The target is the endoribonuclease YbeY from Treponema.

Target sequence: MADRIAVSLSENAALPSWIENVAPFTQKALGVLGFSGEEISILLCDDAYMAFLNKTYRGIEGATDVLSFENGTSYIDEEGTEWKCAGDIAISLDTLSKNAAAFETDEDSELKRLIVHGLLHLNGYDHGKEHIEEGKAPECDMLVIQEQVLAKLCGEKIIG

Starting minibinder: NKLSPKEIYEIINSFYRSIRSGFKSKEIKKEAGEKILEILKEIFKDSENEKPLIFMFEQKIKAI

The two are predicted to dock like this:
Amino acid sequence: MADRIAVSLSENAALPSWIENVAPFTQKALGVLGFSGEEISILLCDDAYMAFLNKTYRGIEGATDVLSFENGTSYIDEEGTEWKCAGDIAISLDTLSKNAAAFETDEDSELKRLIVHGLLHLNGYDHGKEHIEEGKAPECDMLVIQEQVLAKLCGEKIIG
Amino acid sequence: NKLSPKEIYEIINSFYRSIRSGFKSKEIKKEAGEKILEILKEIFKDSENEKPLIFMFEQKIKAI
Repeated sequence: MADRIAVSLSENAALPSWIENVAPFTQKALGVLGFSGEEISILLCDDAYMAFLNKTYRGIEGATDVLSFENGTSYIDEEGTEWKCAGDIAISLDTLSKNAAAFETDEDSELKRLIVHGLLHLNGYDHGKEHIEEGKAPECDMLVIQEQVLAKLCGEKIIG
Repeated sequence: NKLSPKEIYEIINSFYRSIRSGFKSKEIKKEAGEKILEILKEIFKDSENEKPLIFMFEQKIKAI
């Protein structure tokens, strides 16, 4: 069973030449994570739109690189297939470019990181809630999984 | 008391789930989604706060 992945662009953002590569990468990332039957939407936007989203949904001023809108409900479609509505992920292309430059890395690597990060949040990972046990660090768990997934997908390209 | 943005997101998701559920054709589901979208736009026409959530809903309806 595949996933249902929709990718869209906010009103004023420039259309990237690579937009069609986002859904296939996301599908592969879900597979590596062991998830299937998920319905996810990814919105690519600019900093102005992201700042509006961040203020509206989180009450936080300014843009951020990625914002996740967790859903967690399900439906059964016209073919009898059950879909888990995992949620929505918004990614600012402006912040992506700025962060890639600031971190001295390429945009493809940064974009893949943001997508995997968003997928983890939609699937119940959250490093904002600490649980410190000997040998178990919550922020390490999510970040470790994120880097393991990215390592497995290092040959996959979205941009370029 | 006013609904929070998260509560509005959950209500919109409930509409989306209702539209997509069941054995009606994709065309009928899309038409229902478009009608709900018009209603949401009218209800929130004088408020900017819900526009991003309605936009995300619109994109999901278009993808049916």

All structures here are models, and every statement about binding comes from computation rather than experiment.

The first variant, p.Asn13Leu, has reduced predicted binding. Asn13, on the binder's first helix, rests against the target's Asn71, and leucine does the same. Farther away, binder Leu53 and Phe55 lose their packing on the target's Phe69 and Leu43. A hydrocarbon side chain may be a poorer neighbour for a polar loop residue, though the local contacts show little difference. The starting design remains the incumbent.

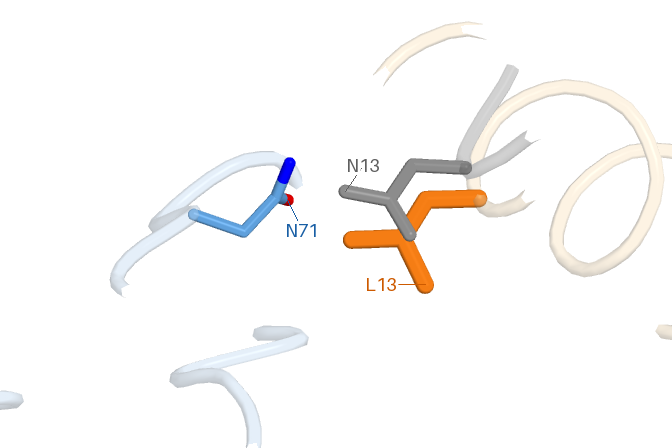
The p.Asn13Leu site beside target Asn71, with the old side chain in gray, the new one in orange and target residues in blue. Dashes in these pictures mark polar contacts in a single prediction; some don't hold up in repeat predictions, and the text doesn't count them.

With p.Lys6Trp, predicted binding is essentially unchanged. Lys6, early in the first helix, only grazes the target's Tyr57. Tryptophan packs against both Tyr57 and Phe69 and hydrogen bonds to the Tyr57 backbone, while binder Tyr9 loses its own contact with that tyrosine. The large ring may be rearranging this patch more than strengthening it, and the mutation is not kept.

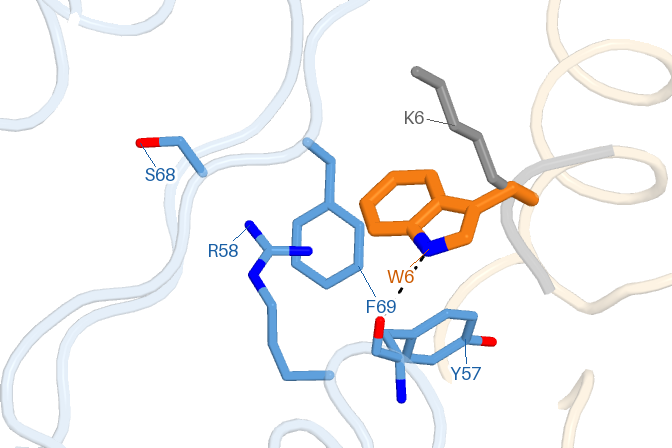
Position 6 in p.Lys6Trp, with target Tyr57, Arg58, Ser68 and Phe69.

The variant p.Glu48Trp underperforms the incumbent in silico. Glu48, on the binder's third helix, lies against the target's Phe52. An aromatic partner might seem a natural match, but tryptophan hardly reaches the phenylalanine, and binder Leu53 also slips off target Phe69. The rigid ring probably cannot settle where the flexible glutamate does.

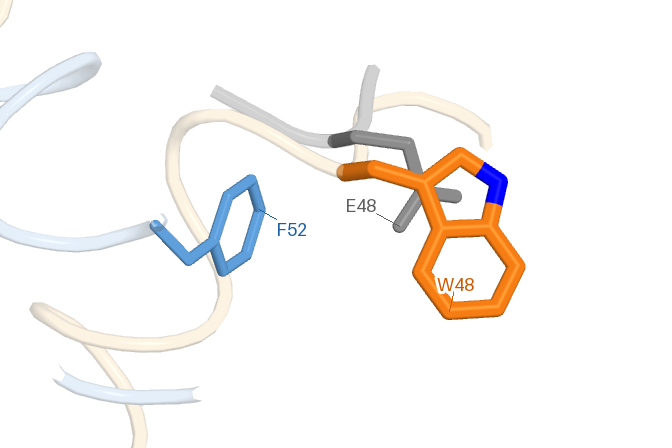
The p.Glu48Trp mutation next to target Phe52.

Predicted binding is reduced by p.Pro5Asp. The binder's Pro5 sits near the start of the first helix, against target Thr56 and Tyr57. Aspartate keeps only the Tyr57 contact, and binder Leu53 and Met56 both come away from target Phe69. A compact, nonpolar ring plausibly suits this aromatic corner better than a charge that prefers water.

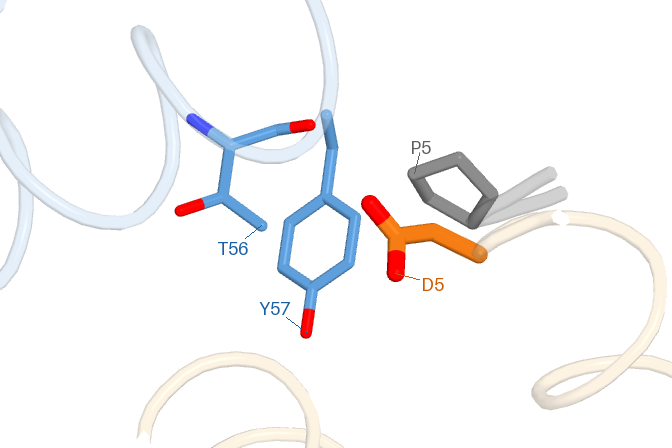
The p.Pro5Asp site with target Thr56 and Tyr57.

Next is p.Lys29Asn, which underperforms in silico by a wide margin. From the binder's second helix, Lys29 forms a salt bridge with the target's Glu78. Asparagine still hydrogen bonds to that glutamate, but it is shorter and neutral. The result suggests that a hydrogen bond is a poor substitute for the charge pair lysine makes here.

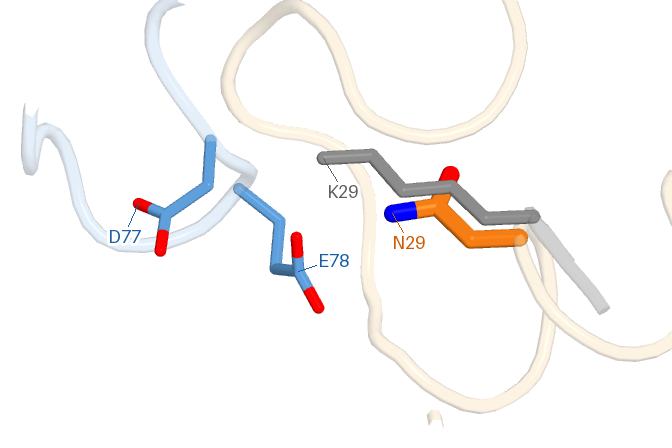
A view of p.Lys29Asn with target Asp77 and Glu78.

For p.Phe55Glu, predicted binding is reduced. Phe55, on the binder's third helix, covers the target's Ser10 and Leu43. Glutamate gives up that packing, hydrogen bonds to target Tyr49 and brings its negative charge close to target Glu11. Losing the ring's cover over Leu43 is a likely cost, and repulsion between the acids may add to it.

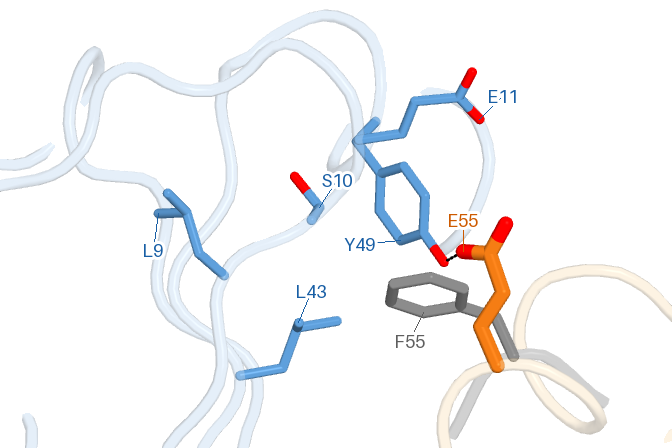
The p.Phe55Glu site among target Leu9, Ser10, Glu11, Leu43 and Tyr49.

The mutation p.Gly22Lys leaves predicted binding about the same. At the end of the binder's first helix, Gly22 makes backbone hydrogen bonds with the target's Ile76 and Glu78. Lysine holds no lasting contact with the target, although binder Arg17 and Arg20 pick up packing on target Cys85 and Arg4. Either those gains compensate or the backbone bonds contribute little. The incumbent stays.

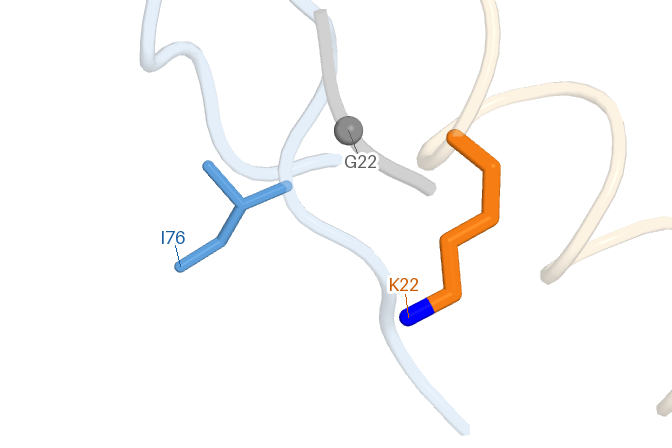
The p.Gly22Lys mutation near target Ile76.

With p.Phe55Thr, predicted binding is sharply reduced. Threonine touches the target's Tyr49 instead of the Ser10 and Leu43 that phenylalanine covers, and the distant backbone bonds of binder Gly22 disappear as well. Since threonine is uncharged, repulsion cannot be the whole story at this position. The missing ring is what this variant shares with the glutamate one.

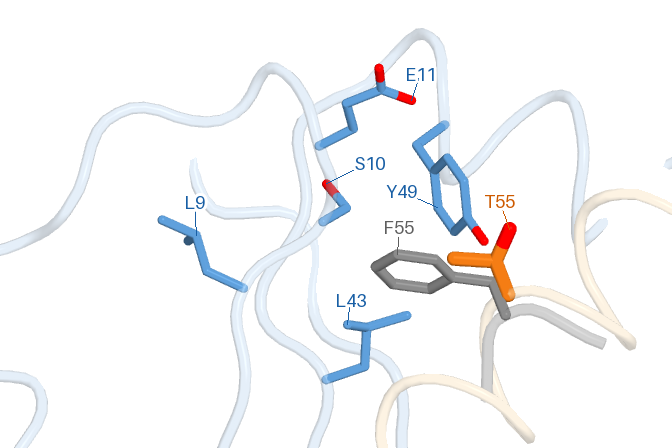
The p.Phe55Thr site with target Leu9, Ser10, Glu11, Leu43 and Tyr49.

Predicted binding is effectively unchanged by p.Lys26Asn. Lys26, on the binder's second helix, leans on the target's Glu78 without forming a salt bridge, and the shorter asparagine makes no regular contact. Binder Gly22 again loses its backbone bonds. Both interactions look dispensable, in contrast to the charge pair that binder Lys29 makes with the same glutamate. The mutation is not carried forward.

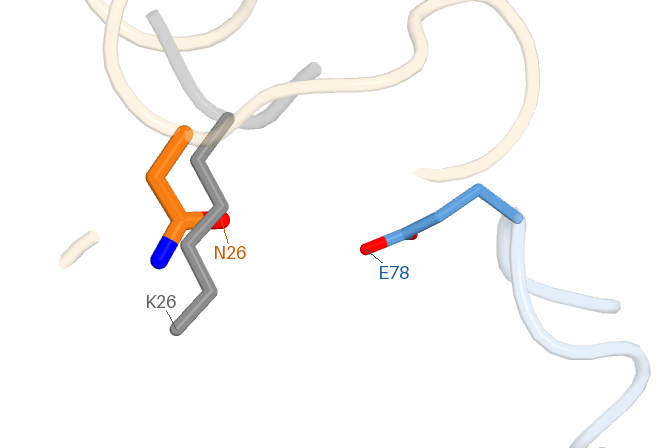
Position 26 in p.Lys26Asn, beside target Glu78.

The variant p.Tyr16Phe underperforms in silico. Tyr16, on the binder's first helix, both packs against the target's Glu39 and hydrogen bonds to it. Phenylalanine preserves the packing but lacks the hydroxyl, so the bond goes. With so small a chemical change, the natural inference is that this hydrogen bond to the carboxylate matters.

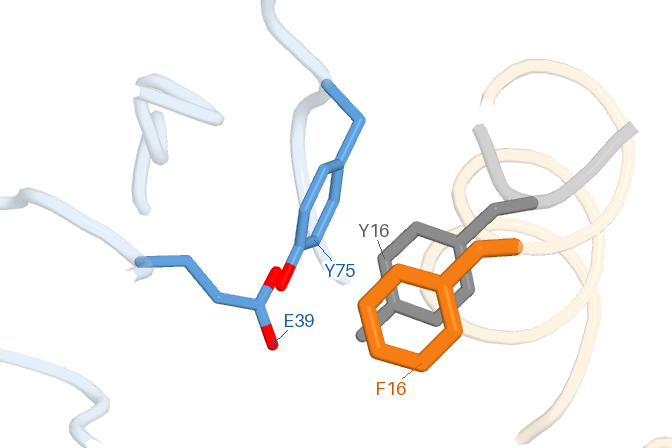
The p.Tyr16Phe mutation with target Glu39 and Tyr75.

Introducing p.Leu53Asn reduces predicted binding. The binder's Leu53, on the third helix, packs against the target's Phe69. Asparagine engages target Tyr57 instead, with packing and a hydrogen bond, while binder Tyr9 loses touch with that residue. The new polar contact apparently does not make up for removing a hydrophobic side chain from between aromatic neighbours.

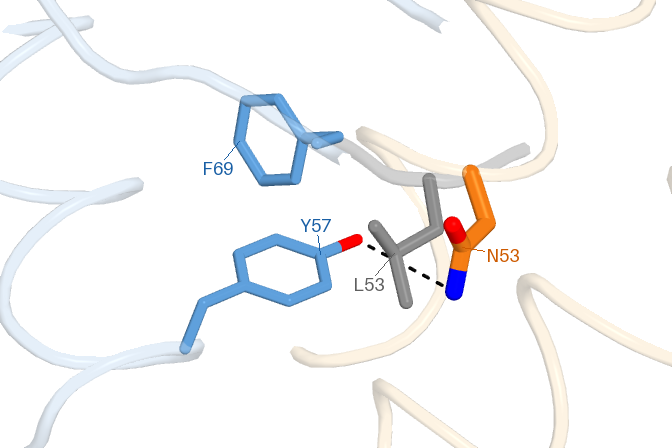
The p.Leu53Asn site with target Tyr57 and Phe69.

The variant p.Lys29Arg underperforms the incumbent in silico. Arginine retains the positive charge and the salt bridge to the target's Glu78. The backbone bonds of binder Gly22 are lost, but that happened earlier without a penalty, so the contacts do not explain the result. Arginine does fare less badly than asparagine, consistent with charge being important but not sufficient.

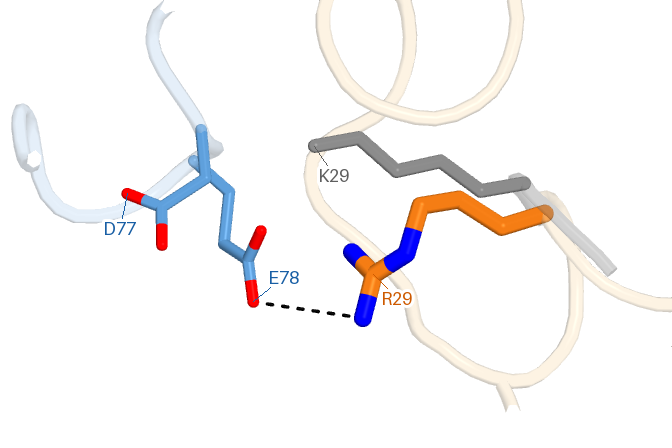
A view of p.Lys29Arg with target Asp77 and Glu78.

Predicted binding is greatly reduced with p.Phe55Leu. Leucine is hydrophobic, yet like threonine it touches the target's Tyr49 and leaves Ser10 and Leu43 behind. Binder Leu53 also loses target Phe69. Taken together, the substitutions here suggest a need for phenylalanine's reach and flat shape. Glutamate's hydrogen bond to Tyr49 may be why it suffers less than the others.

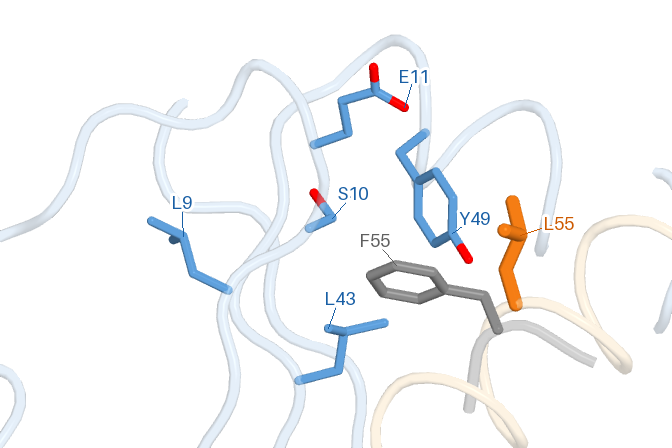
The p.Phe55Leu site among target Leu9, Ser10, Glu11, Leu43 and Tyr49.

In silico, p.Arg20Lys underperforms badly. Arg20, on the binder's first helix, forms a salt bridge with the target's Glu39 and packs on Tyr75, close to the like charge of target Arg4. Lysine reproduces all of this, and the only loss is the remote contact between binder Phe55 and target Leu43. That hardly accounts for so large a drop. Arginine's flat guanidinium group may simply pair with the acid and lie against the tyrosine better.

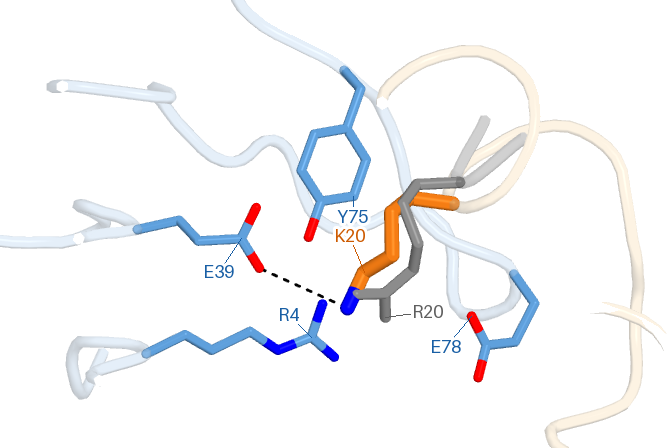
The p.Arg20Lys mutation with target Arg4, Glu39, Tyr75 and Glu78.

With p.Met56Phe, predicted binding is improved. Met56, on the binder's third helix, packs against the target's Phe69 and Asp88. Phenylalanine keeps these contacts and extends to target Leu43. Elsewhere, binder Ser21 gains a contact with target Tyr75 and binder Pro5 loses target Thr56, among other shifts. The broader ring probably fills the hydrophobic space between Leu43 and Phe69 more completely. This variant becomes the incumbent.

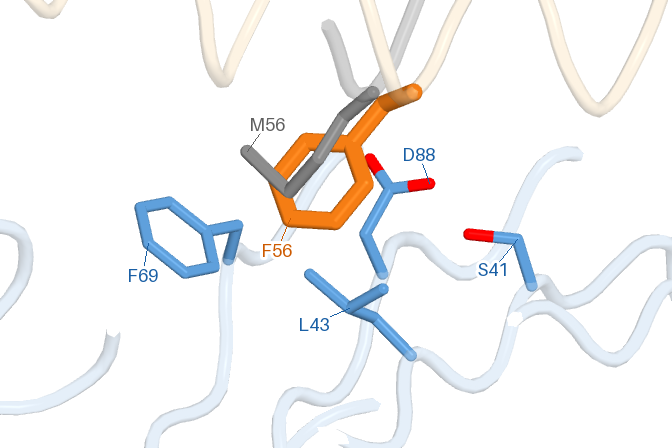
The p.Met56Phe site with target Ser41, Leu43, Phe69 and Asp88.

Added to that design, p.Gln59Met outperforms it in silico. Gln59 sits a helical turn beyond the new phenylalanine and touches only the target's Ser8. Methionine spreads across Val7, Ser8, Ser41 and Leu43 on the target's strands. The two side chains are similar in length, so the gain likely comes from replacing a polar amide with a flexible, nonpolar tip that can settle onto the sheet. The incumbent now carries both mutations.

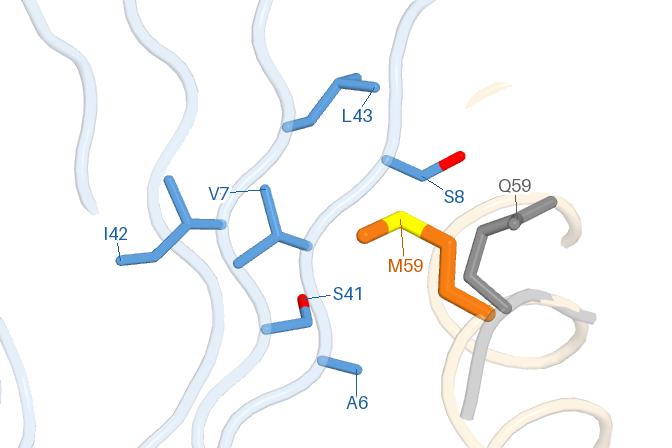
The p.Gln59Met mutation against target Ala6, Val7, Ser8, Ser41, Ile42 and Leu43.

On this background, p.Pro5Lys strongly reduces predicted binding. In the incumbent, the binder's Pro5 rests on the target's Tyr57. With lysine, the complex cannot be modelled with confidence, so there are no trustworthy new contacts to compare. Both charges have now done poorly here, which hints that proline's compact ring, or the way it shapes the start of the helix, is what counts.

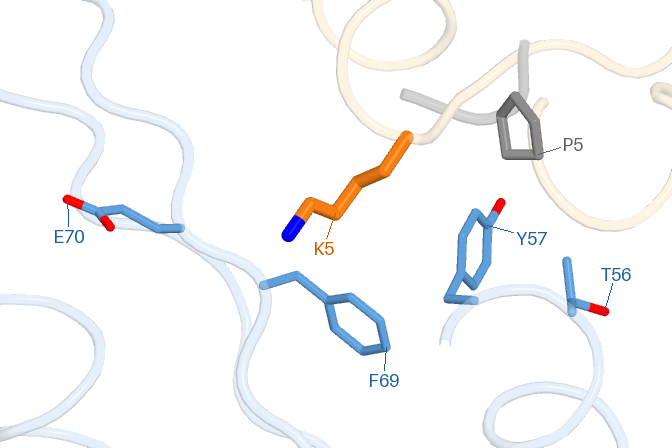
The p.Pro5Lys site with target Thr56, Tyr57, Phe69 and Glu70.

The variant p.Phe23Leu leaves predicted binding practically unchanged. In the incumbent, Phe23 lies in the loop after the binder's first helix and only brushes the target's Glu78, as does leucine. Binder Gly22 makes its backbone bonds to target Ile76 and Glu78, while binder Ser21 and Leu53 lose target Tyr75 and Phe69. The ring seems to add little at this edge, and the incumbent is retained.

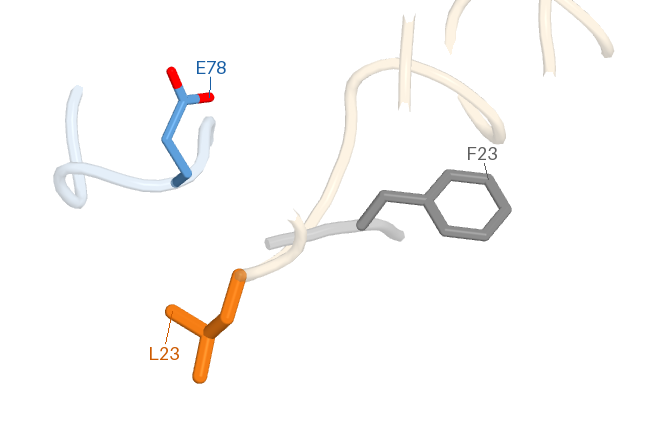
The p.Phe23Leu site near target Glu78, with the old binder laid onto the new pose.

The best design overall is p.Met56Phe + p.Gln59Met, which outperforms the starting minibinder in silico and has a confidently modelled interface.

Final sequence: NKLSPKEIYEIINSFYRSIRSGFKSKEIKKEAGEKILEILKEIFKDSENEKPLIFFFEMKIKAI

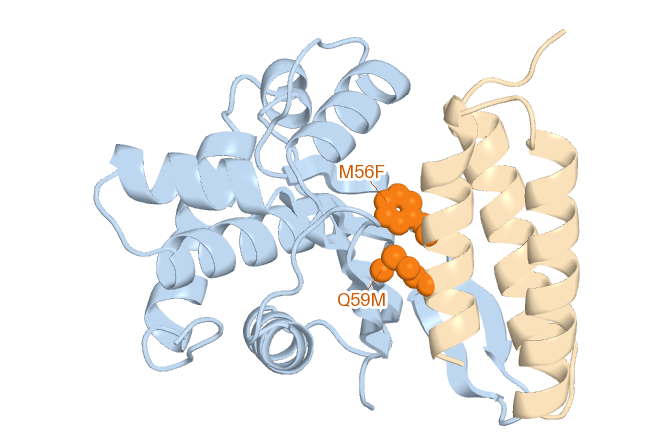
The whole final complex, with the target in pale blue, the binder in pale orange and the side chains that differ from the start as orange spheres.

For this target, the predictions favor close hydrophobic packing from the binder's third helix. Phenylalanines at positions 55 and 56 and methionine at 59 converge on the target's Leu43, with Phe56 also reaching target Phe69 and Met59 lying across the neighbouring strands. Binder Leu53 and Pro5 provide nonpolar partners for target Tyr57, and Leu53 touches Phe69 too.

The polar side of the interface is predicted to prefer particular side chains: binder Tyr16 and Arg20 at the target's Glu39, Lys29 at Glu78, and Asn13 beside Asn71. Binder Tyr9 and Lys60 bond to target Asp88, and binder Arg17 to target Thr73, although these were never varied and their importance is untested.

The models argue against putting a charge at binder position 5, a polar residue at 53, a non-aromatic residue at 55 or tryptophan at 48. They also discourage swapping lysine and arginine at 20 or 29, even when the salt bridge survives. Positions 6, 22, 23 and 26 tolerate the substitutions tried but gain nothing from them. The predicted improvements come from fitting nonpolar side chains more fully around the target's Leu43 while leaving the polar anchors in place.